Designing a minibinder against a bacterial glutathione S-transferase N-terminal domain-containing protein

The target, a bacterial glutathione S-transferase N-terminal domain-containing protein, had this sequence: MLTLYYAPGACSMASHIALEETGAPYERQIVNLMQGEQTKPEYTKNVNPRGKVPALKTDDGMLTENVAILTYLARTFPDAKLLPTDTLGTARALSHMAYLSNTVHPAFTHIMRPGRFASDESAHENLKATGKENFWKLLQEIDGLLAGKDYVLGSQYSAADGYTLVFYGWGKRIGLPVEQLKNYTALKDRLVQRPAVKRVLEREQSPILQS

The starting binder, a helical minibinder of 94 residues, had this sequence: SDEEAAERAASKFVVSKLYQEFHRRSFEAFSDYTSSSSGENASEEELEELLRKMRDIFEDILRKFQEENGELSEAEKERLREVRDIAMMALFNV

Backbone model:
Amino acid sequence: MLTLYYAPGACSMASHIALEETGAPYERQIVNLMQGEQTKPEYTKNVNPRGKVPALKTDDGMLTENVAILTYLARTFPDAKLLPTDTLGTARALSHMAYLSNTVHPAFTHIMRPGRFASDESAHENLKATGKENFWKLLQEIDGLLAGKDYVLGSQYSAADGYTLVFYGWGKRIGLPVEQLKNYTALKDRLVQRPAVKRVLEREQSPILQS
Amino acid sequence: SDEEAAERAASKFVVSKLYQEFHRRSFEAFSDYTSSSSGENASEEELEELLRKMRDIFEDILRKFQEENGELSEAEKERLREVRDIAMMALFNV
């Protein structure tokens, strides 16, 4: 039995969407990040020592990090076609997901968690302002990468699209004019028509469903 | 049923401009909170004050929603406050 540990609106939405796309039974456990559940021994000892979401409980142990979880699900449920299986397709999928994890996500974290990057409070406003500029620039880069494509990896849907959708929602959350990003918005409109994506967005009460 | 009416109210609310206003105002309060302390080391008292401010913002939003859509039952209001709680959590969720 698979159990997803997640927080509504966190990057764990990528793994949540991927699990829904598998059609497999799984359990969901909300982690209350606002109240610090991720820092308590019940979580750090039993689920994820890094105190983060997502985490996926499998019969063979815990998996952490979206990229690892999405890859695991793609291999475990090949009929769901979550990721390309050819060598170059796999490498391109990992390249995009690494960009999301290593570059796009941290730009947002500078906005929302400046204390992780500077202990001096006088630096926090600058980190937040620069983070917002950088995050918007990255959303524009993603918009450019989508030009001429139905999905982030090309003509076919993949789990990389659900992960990419997270950051559209984060932009909307902080009041960025994401609707001006025509290709990214077209991707969002396409993805929300998928039953699995819609179920997750409704369950997590995502602002992505707002017009 | 009361449950069905509550879910219809929540569905209408989460796509509304008033819900977007709640998010915007809550983000502003959250941003002030992270600017005035290290955020990672904020006291429980500082967190509770932020949460109180966001709940107060929501009550203003709920009042406006009822002005536009008619009075809500207690079941409907309770369901919308669950929506509030998830949206408040989302500010902490990265």

In the starting model, the binder met the target mainly through helix 2, helix 4 and its C-terminal tail. Helix 2 covered the target's hydrophobic M112 and I174 and reached its charged E125 and K128. Helix 4 lay against target P8, M34 and Q205, while the tail settled among target A7, A10, L33 and F108. At one edge of the site, the target's own C-terminal stretch ran past binder helix 1 and the start of helix 2.

All structures and outcomes here were computed, and none was confirmed by experiment. Each design was compared with its parent, the best design up to that point.

1. Y19K was predicted to be neutral for binding. In the parent, this helix 2 tyrosine rested against target Q210, whereas the lysine only grazed target Q205 and Q210. Elsewhere, binder M89 gained a contact with target P8, and binder F27 lost one with target M112. The ring may have contributed little here, or the changes may have cancelled out. Y19 was retained.

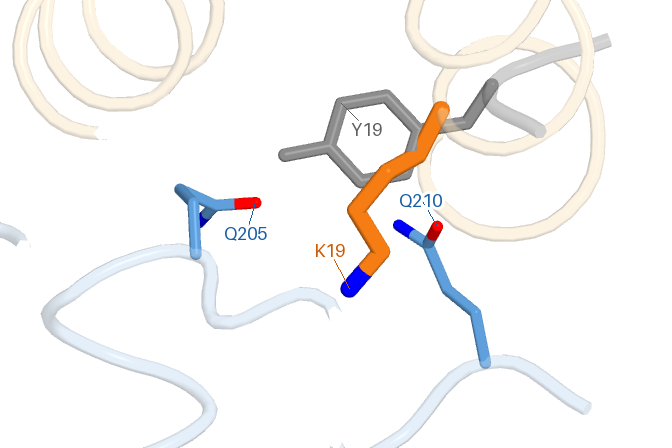
Y19K near target Q205 and Q210, with the old binder laid onto the new pose, the old side chain in gray, the new one in orange and target residues in blue. Here and below, any dashes link polar atoms that lie close in one sampled model; the text counts only contacts that most of the models share.

2. Q20S moved predicted binding in neither direction. The glutamine on helix 2 made only glancing contact with target Q210 and S211, and the shorter serine formed a hydrogen bond to Q210. A new hydrogen bond need not bring a net gain, since both partners must give up bonds to water, and that may have applied here. The parent was unchanged.

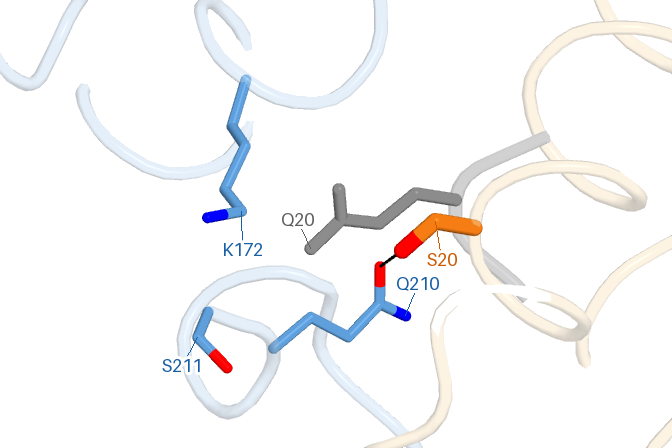
Q20S with target K172, Q210 and S211.

3. The binder was changed by F27Y, and predicted binding was enhanced. Both rings lay against target M112 and I174 from the middle of helix 2, so tyrosine preserved the hydrophobic contact while adding a hydroxyl. The new hydrogen bonds appeared elsewhere: binder Y19 and the backbone of binder V83 bonded to target Q205, and binder S38 to target E121. The benefit may therefore have come from a subtle reseating of the binder. F27Y was carried forward.

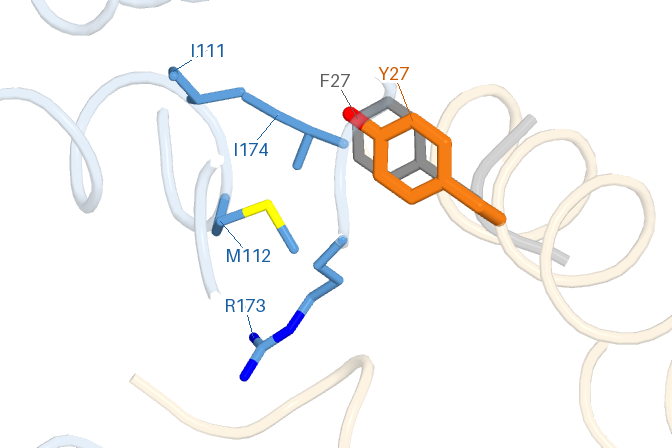
F27Y with target I111, M112, R173 and I174.

4. The M88F variant was predicted to bind the target less well. Methionine and phenylalanine alike only brushed target M34 from this helix 4 position, so the local contacts did not explain the decline. A backbone hydrogen bond between binder V94 and target C11 disappeared, which may mean that the rigid ring disturbed the nearby tail. M88 stayed.

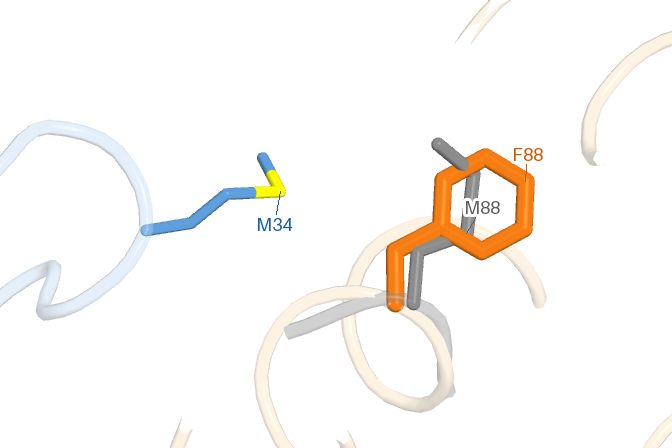
M88F beside target M34.

5. S31A was unfavorable for binding in the prediction. This helix 2 serine held target K128 through both its backbone and its side chain, and alanine kept only the backbone hydrogen bond. A hydroxyl is a good partner for a lysine's charged tip, so its removal was the likely cost. A salt bridge gained between binder E40 and target R113 apparently did not compensate, and the mutation was dropped.

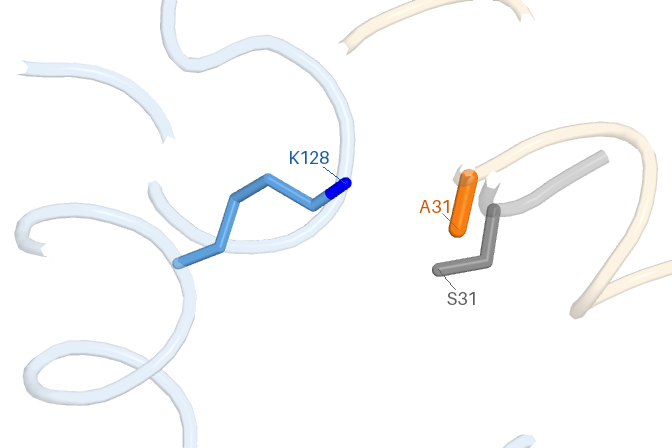
S31A beside target K128.

6. With M89F, predicted binding went down. The methionine on helix 4 touched both N32 and M34 of the target, but phenylalanine reached only M34. Binder I86 also lost contact with target P8, and binder S38 its hydrogen bond to target E121. A flexible side chain probably followed this loop surface better than a flat ring could. The parent kept M89.

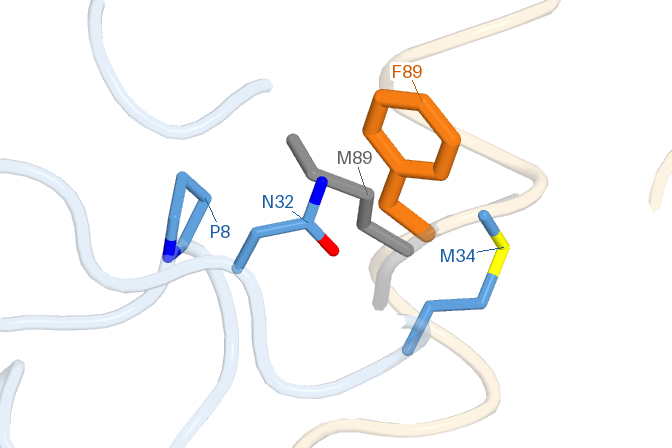
M89F with target P8, N32 and M34.

7. The mutation I86K brought a large impairment in predicted binding. Isoleucine on helix 4 fitted against target P8 and Q205, and lysine kept only the Q205 contact. Binder Y19 also lost its hydrogen bond to target Q205, and binder H23 its packing with target R173. Proline offers a nonpolar ring and nothing to balance a charge, which plausibly made this a poor place for lysine. I86 was retained.

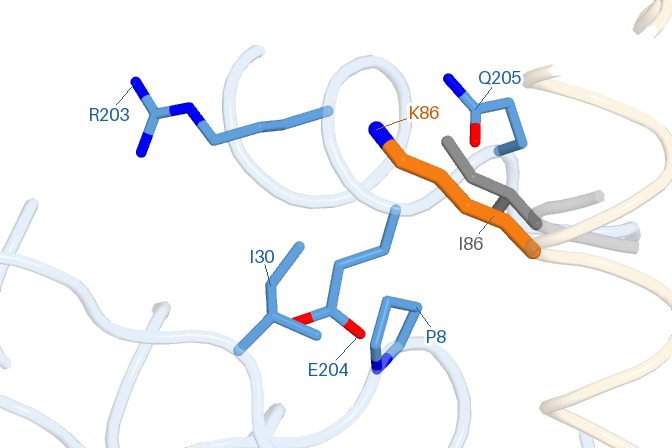
I86K with target P8, I30, R203, E204 and Q205.

8. The V83H variant was expected to bind more weakly. Valine, one turn before binder I86, sat against target Q205 and made a backbone hydrogen bond to it. Histidine scarcely reached that residue, and binder Y19 lost its contacts with target Q205 and Q210. The larger, more polar ring seemed to prevent the close approach that valine allowed, and it was not kept.

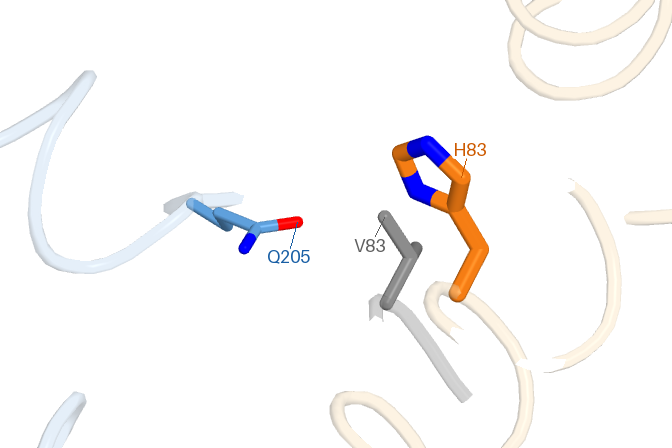
V83H beside target Q205.

9. S37N was neutral for modelled binding. In the loop after helix 2, serine skimmed target E121 and H124, and asparagine skimmed only E121. Binder S38 lost its hydrogen bonds to target E121, while binder E40 gained a salt bridge with target R113 and contact with target R116. The loop appeared to trade one set of polar contacts for another of similar worth. The parent stood.

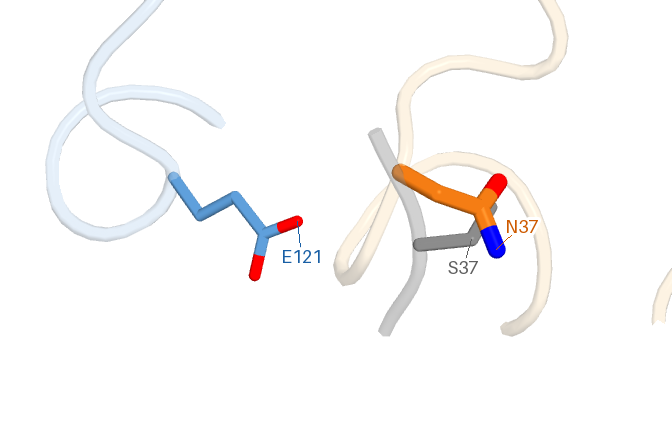
S37N beside target E121.

10. F92L sent predicted binding downward. At the end of helix 4, leucine kept both of the phenylalanine's interactions, the packing against target M34 and the backbone hydrogen bond to target R113. However, the binder shifted its pose, and helix 2 lost contacts with target M112, K128 and R173, although new ones formed along the target's C-terminal stretch. The aromatic ring may have helped set the orientation of the whole binder, and F92 remained.

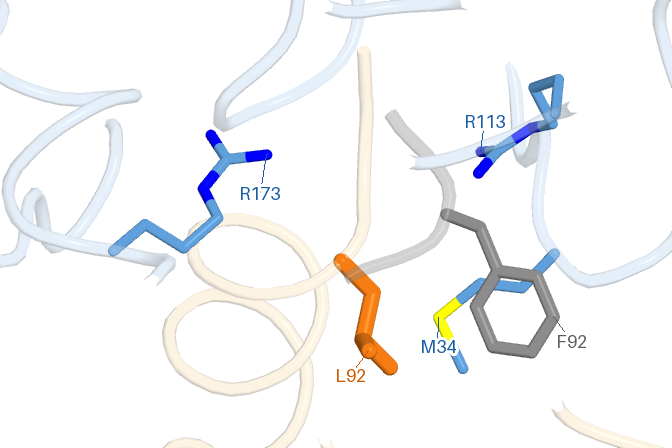
F92L with target M34, R113 and R173.

11. Changing the binder by S26A had no net effect on predicted binding. Neither residue made a lasting contact with the target from this helix 2 position. Alanine generally favors helices, but neither that tendency nor the contacts binder E40 gained with target R113 and R116 yielded an advantage. The mutation was not adopted.

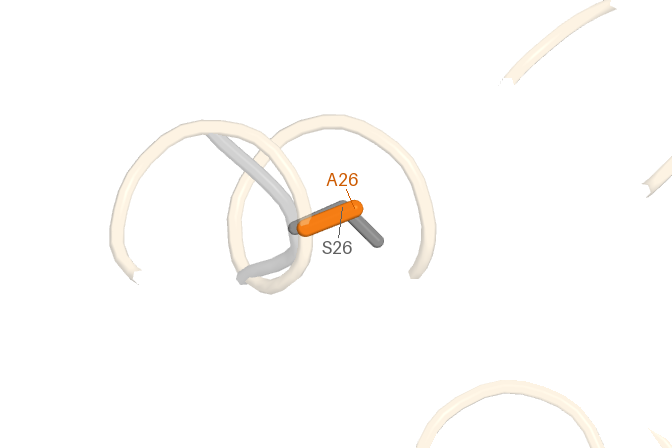
S26A, with no target residue close enough to be drawn.

12. The H23T variant was predicted to bind about as well as the parent. Histidine on helix 2 leaned on target R173 and hydrogen-bonded to its backbone, whereas threonine had no persistent target contact. The contacts of binder S38 with target E121 and binder I86 with target P8 also lapsed. Why these losses were tolerated was unclear, but they warned against blaming the P8 contact alone for the results of M89F and I86K. H23 stayed.

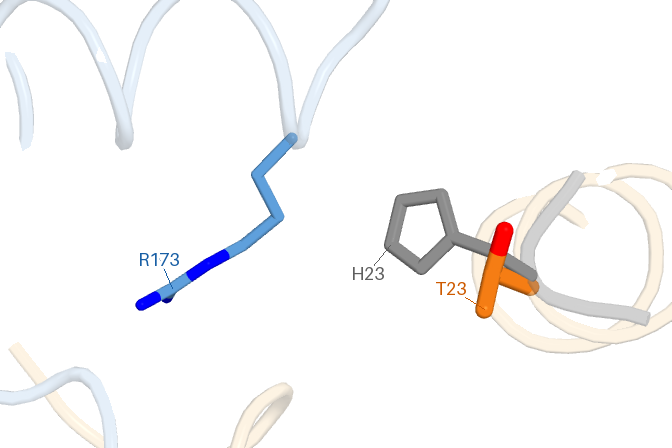
H23T beside target R173.

13. V15R was favorable for predicted binding. Valine on helix 1 hardly reached target L209. Arginine lay against that leucine and formed a salt bridge with target E202, probably suiting the spot because it combines a long aliphatic stem with a positive tip. Binder V14 gained contacts with target Q205 and L209, while binder Y19 exchanged its interactions with target Q205 and Q210 for one with P207. V15R joined F27Y in the parent.

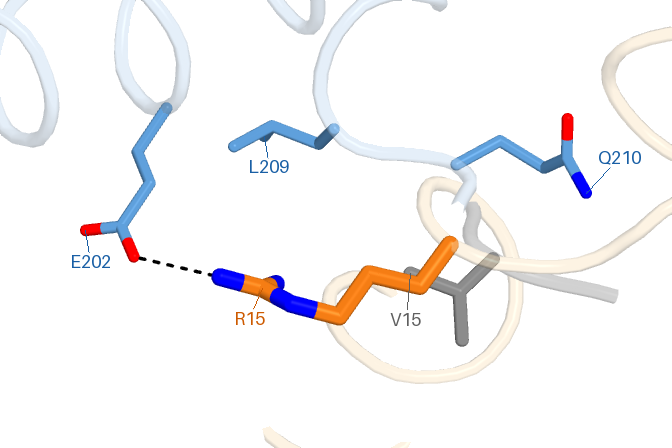
V15R with target E202, L209 and Q210.

14. With I86E, predicted binding fell steeply. Glutamate stayed against target Q205 and even added a hydrogen bond to it, but gave up the isoleucine's contact with target P8. Binder Y19 also came away from target P207. Since both a positive and a negative residue fared much worse here, the likeliest cause was the cost of partly burying a charge beside a nonpolar surface. I86 was kept.

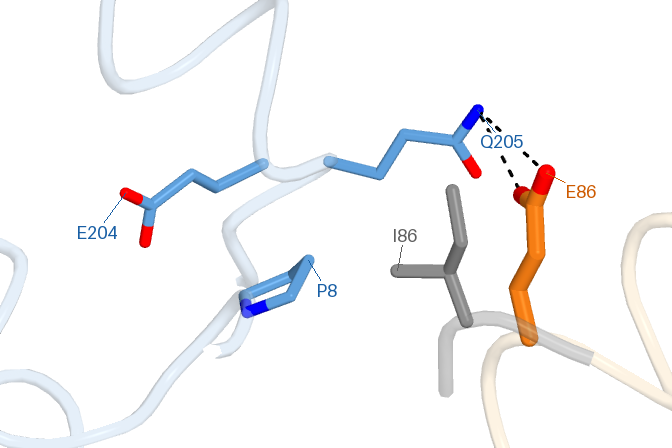
I86E with target P8, E204 and Q205.

15. Q20S, made in the parent carrying F27Y and V15R, enhanced predicted binding. Here the glutamine had rested against target K172 and bonded to its backbone, and serine instead hydrogen-bonded to target Q210. Binder R15 gained a backbone-to-backbone hydrogen bond with target S211, and binder M89 a contact with target P8. The same Q210 bond had brought no gain in design 2, so S20 and R15 may have cooperated to hold the target's C-terminal end. Q20S was carried forward.

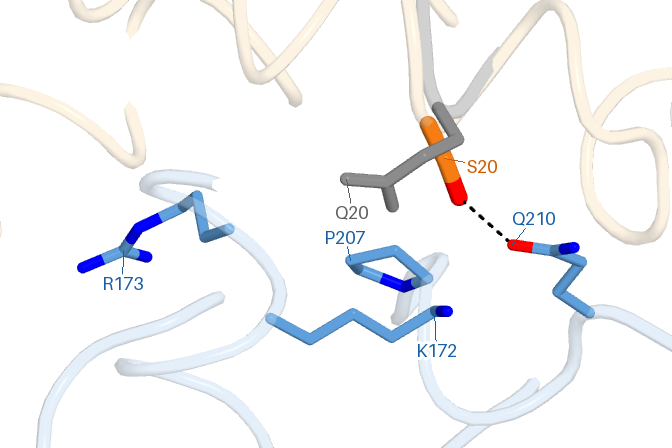
Q20S with target K172, R173, P207 and Q210.

16. The S43D variant was computed to bind about equally well. The position lay in the loop before helix 3, where neither serine nor aspartate engaged the target consistently. The added negative charge presumably faced solvent, and the parent was left as it was.

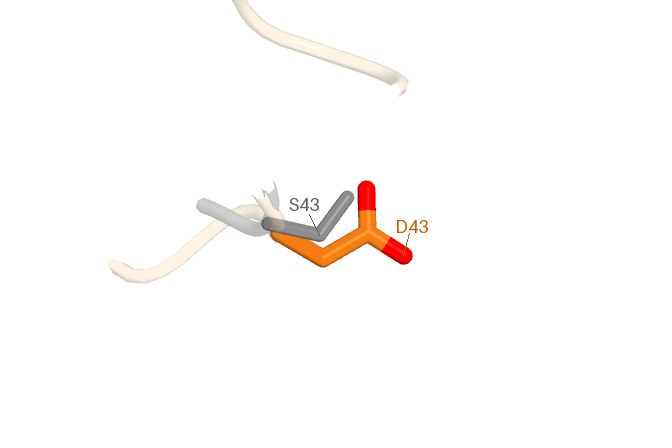
S43D, with no target residue near enough to be shown.

The best design overall was design 15, which combined V15R, Q20S and F27Y. Its interface was modelled with confidence, and it was predicted to bind far better than the starting binder. Its sequence was: SDEEAAERAASKFVRSKLYSEFHRRSYEAFSDYTSSSSGENASEEELEELLRKMRDIFEDILRKFQEENGELSEAEKERLREVRDIAMMALFNV

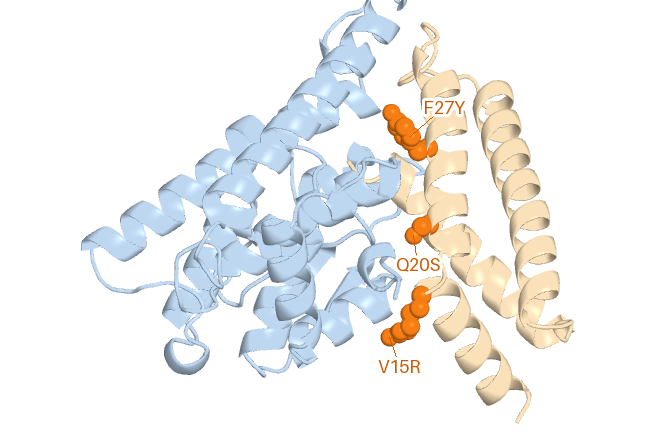
The whole final complex, with the target in pale blue, the binder in pale orange and the side chains changed by V15R, Q20S and F27Y as orange spheres.

Against this target, the predictions favored closely fitted hydrophobic contacts with polar partners at their edges. On binder helix 2, that meant tyrosine at position 27 over target M112 and I174, and a serine hydroxyl at 31 for target K128. On helix 4, it meant compact aliphatic residues at 83 and 86 by target Q205 and P8, a flexible methionine at 89 and an aromatic ring at 92. Along the target's C-terminal stretch, the predictions preferred arginine at binder position 15, reaching target E202, and, once R15 and Y27 were present, serine at 20 for target Q210. The mutations tried at binder positions 19, 23, 26, 37 and 43 made little difference. The changes to avoid were rings at 83, 88 or 89, loss of the hydroxyl at 31 or the ring at 92, and above all a charge of either sign at 86.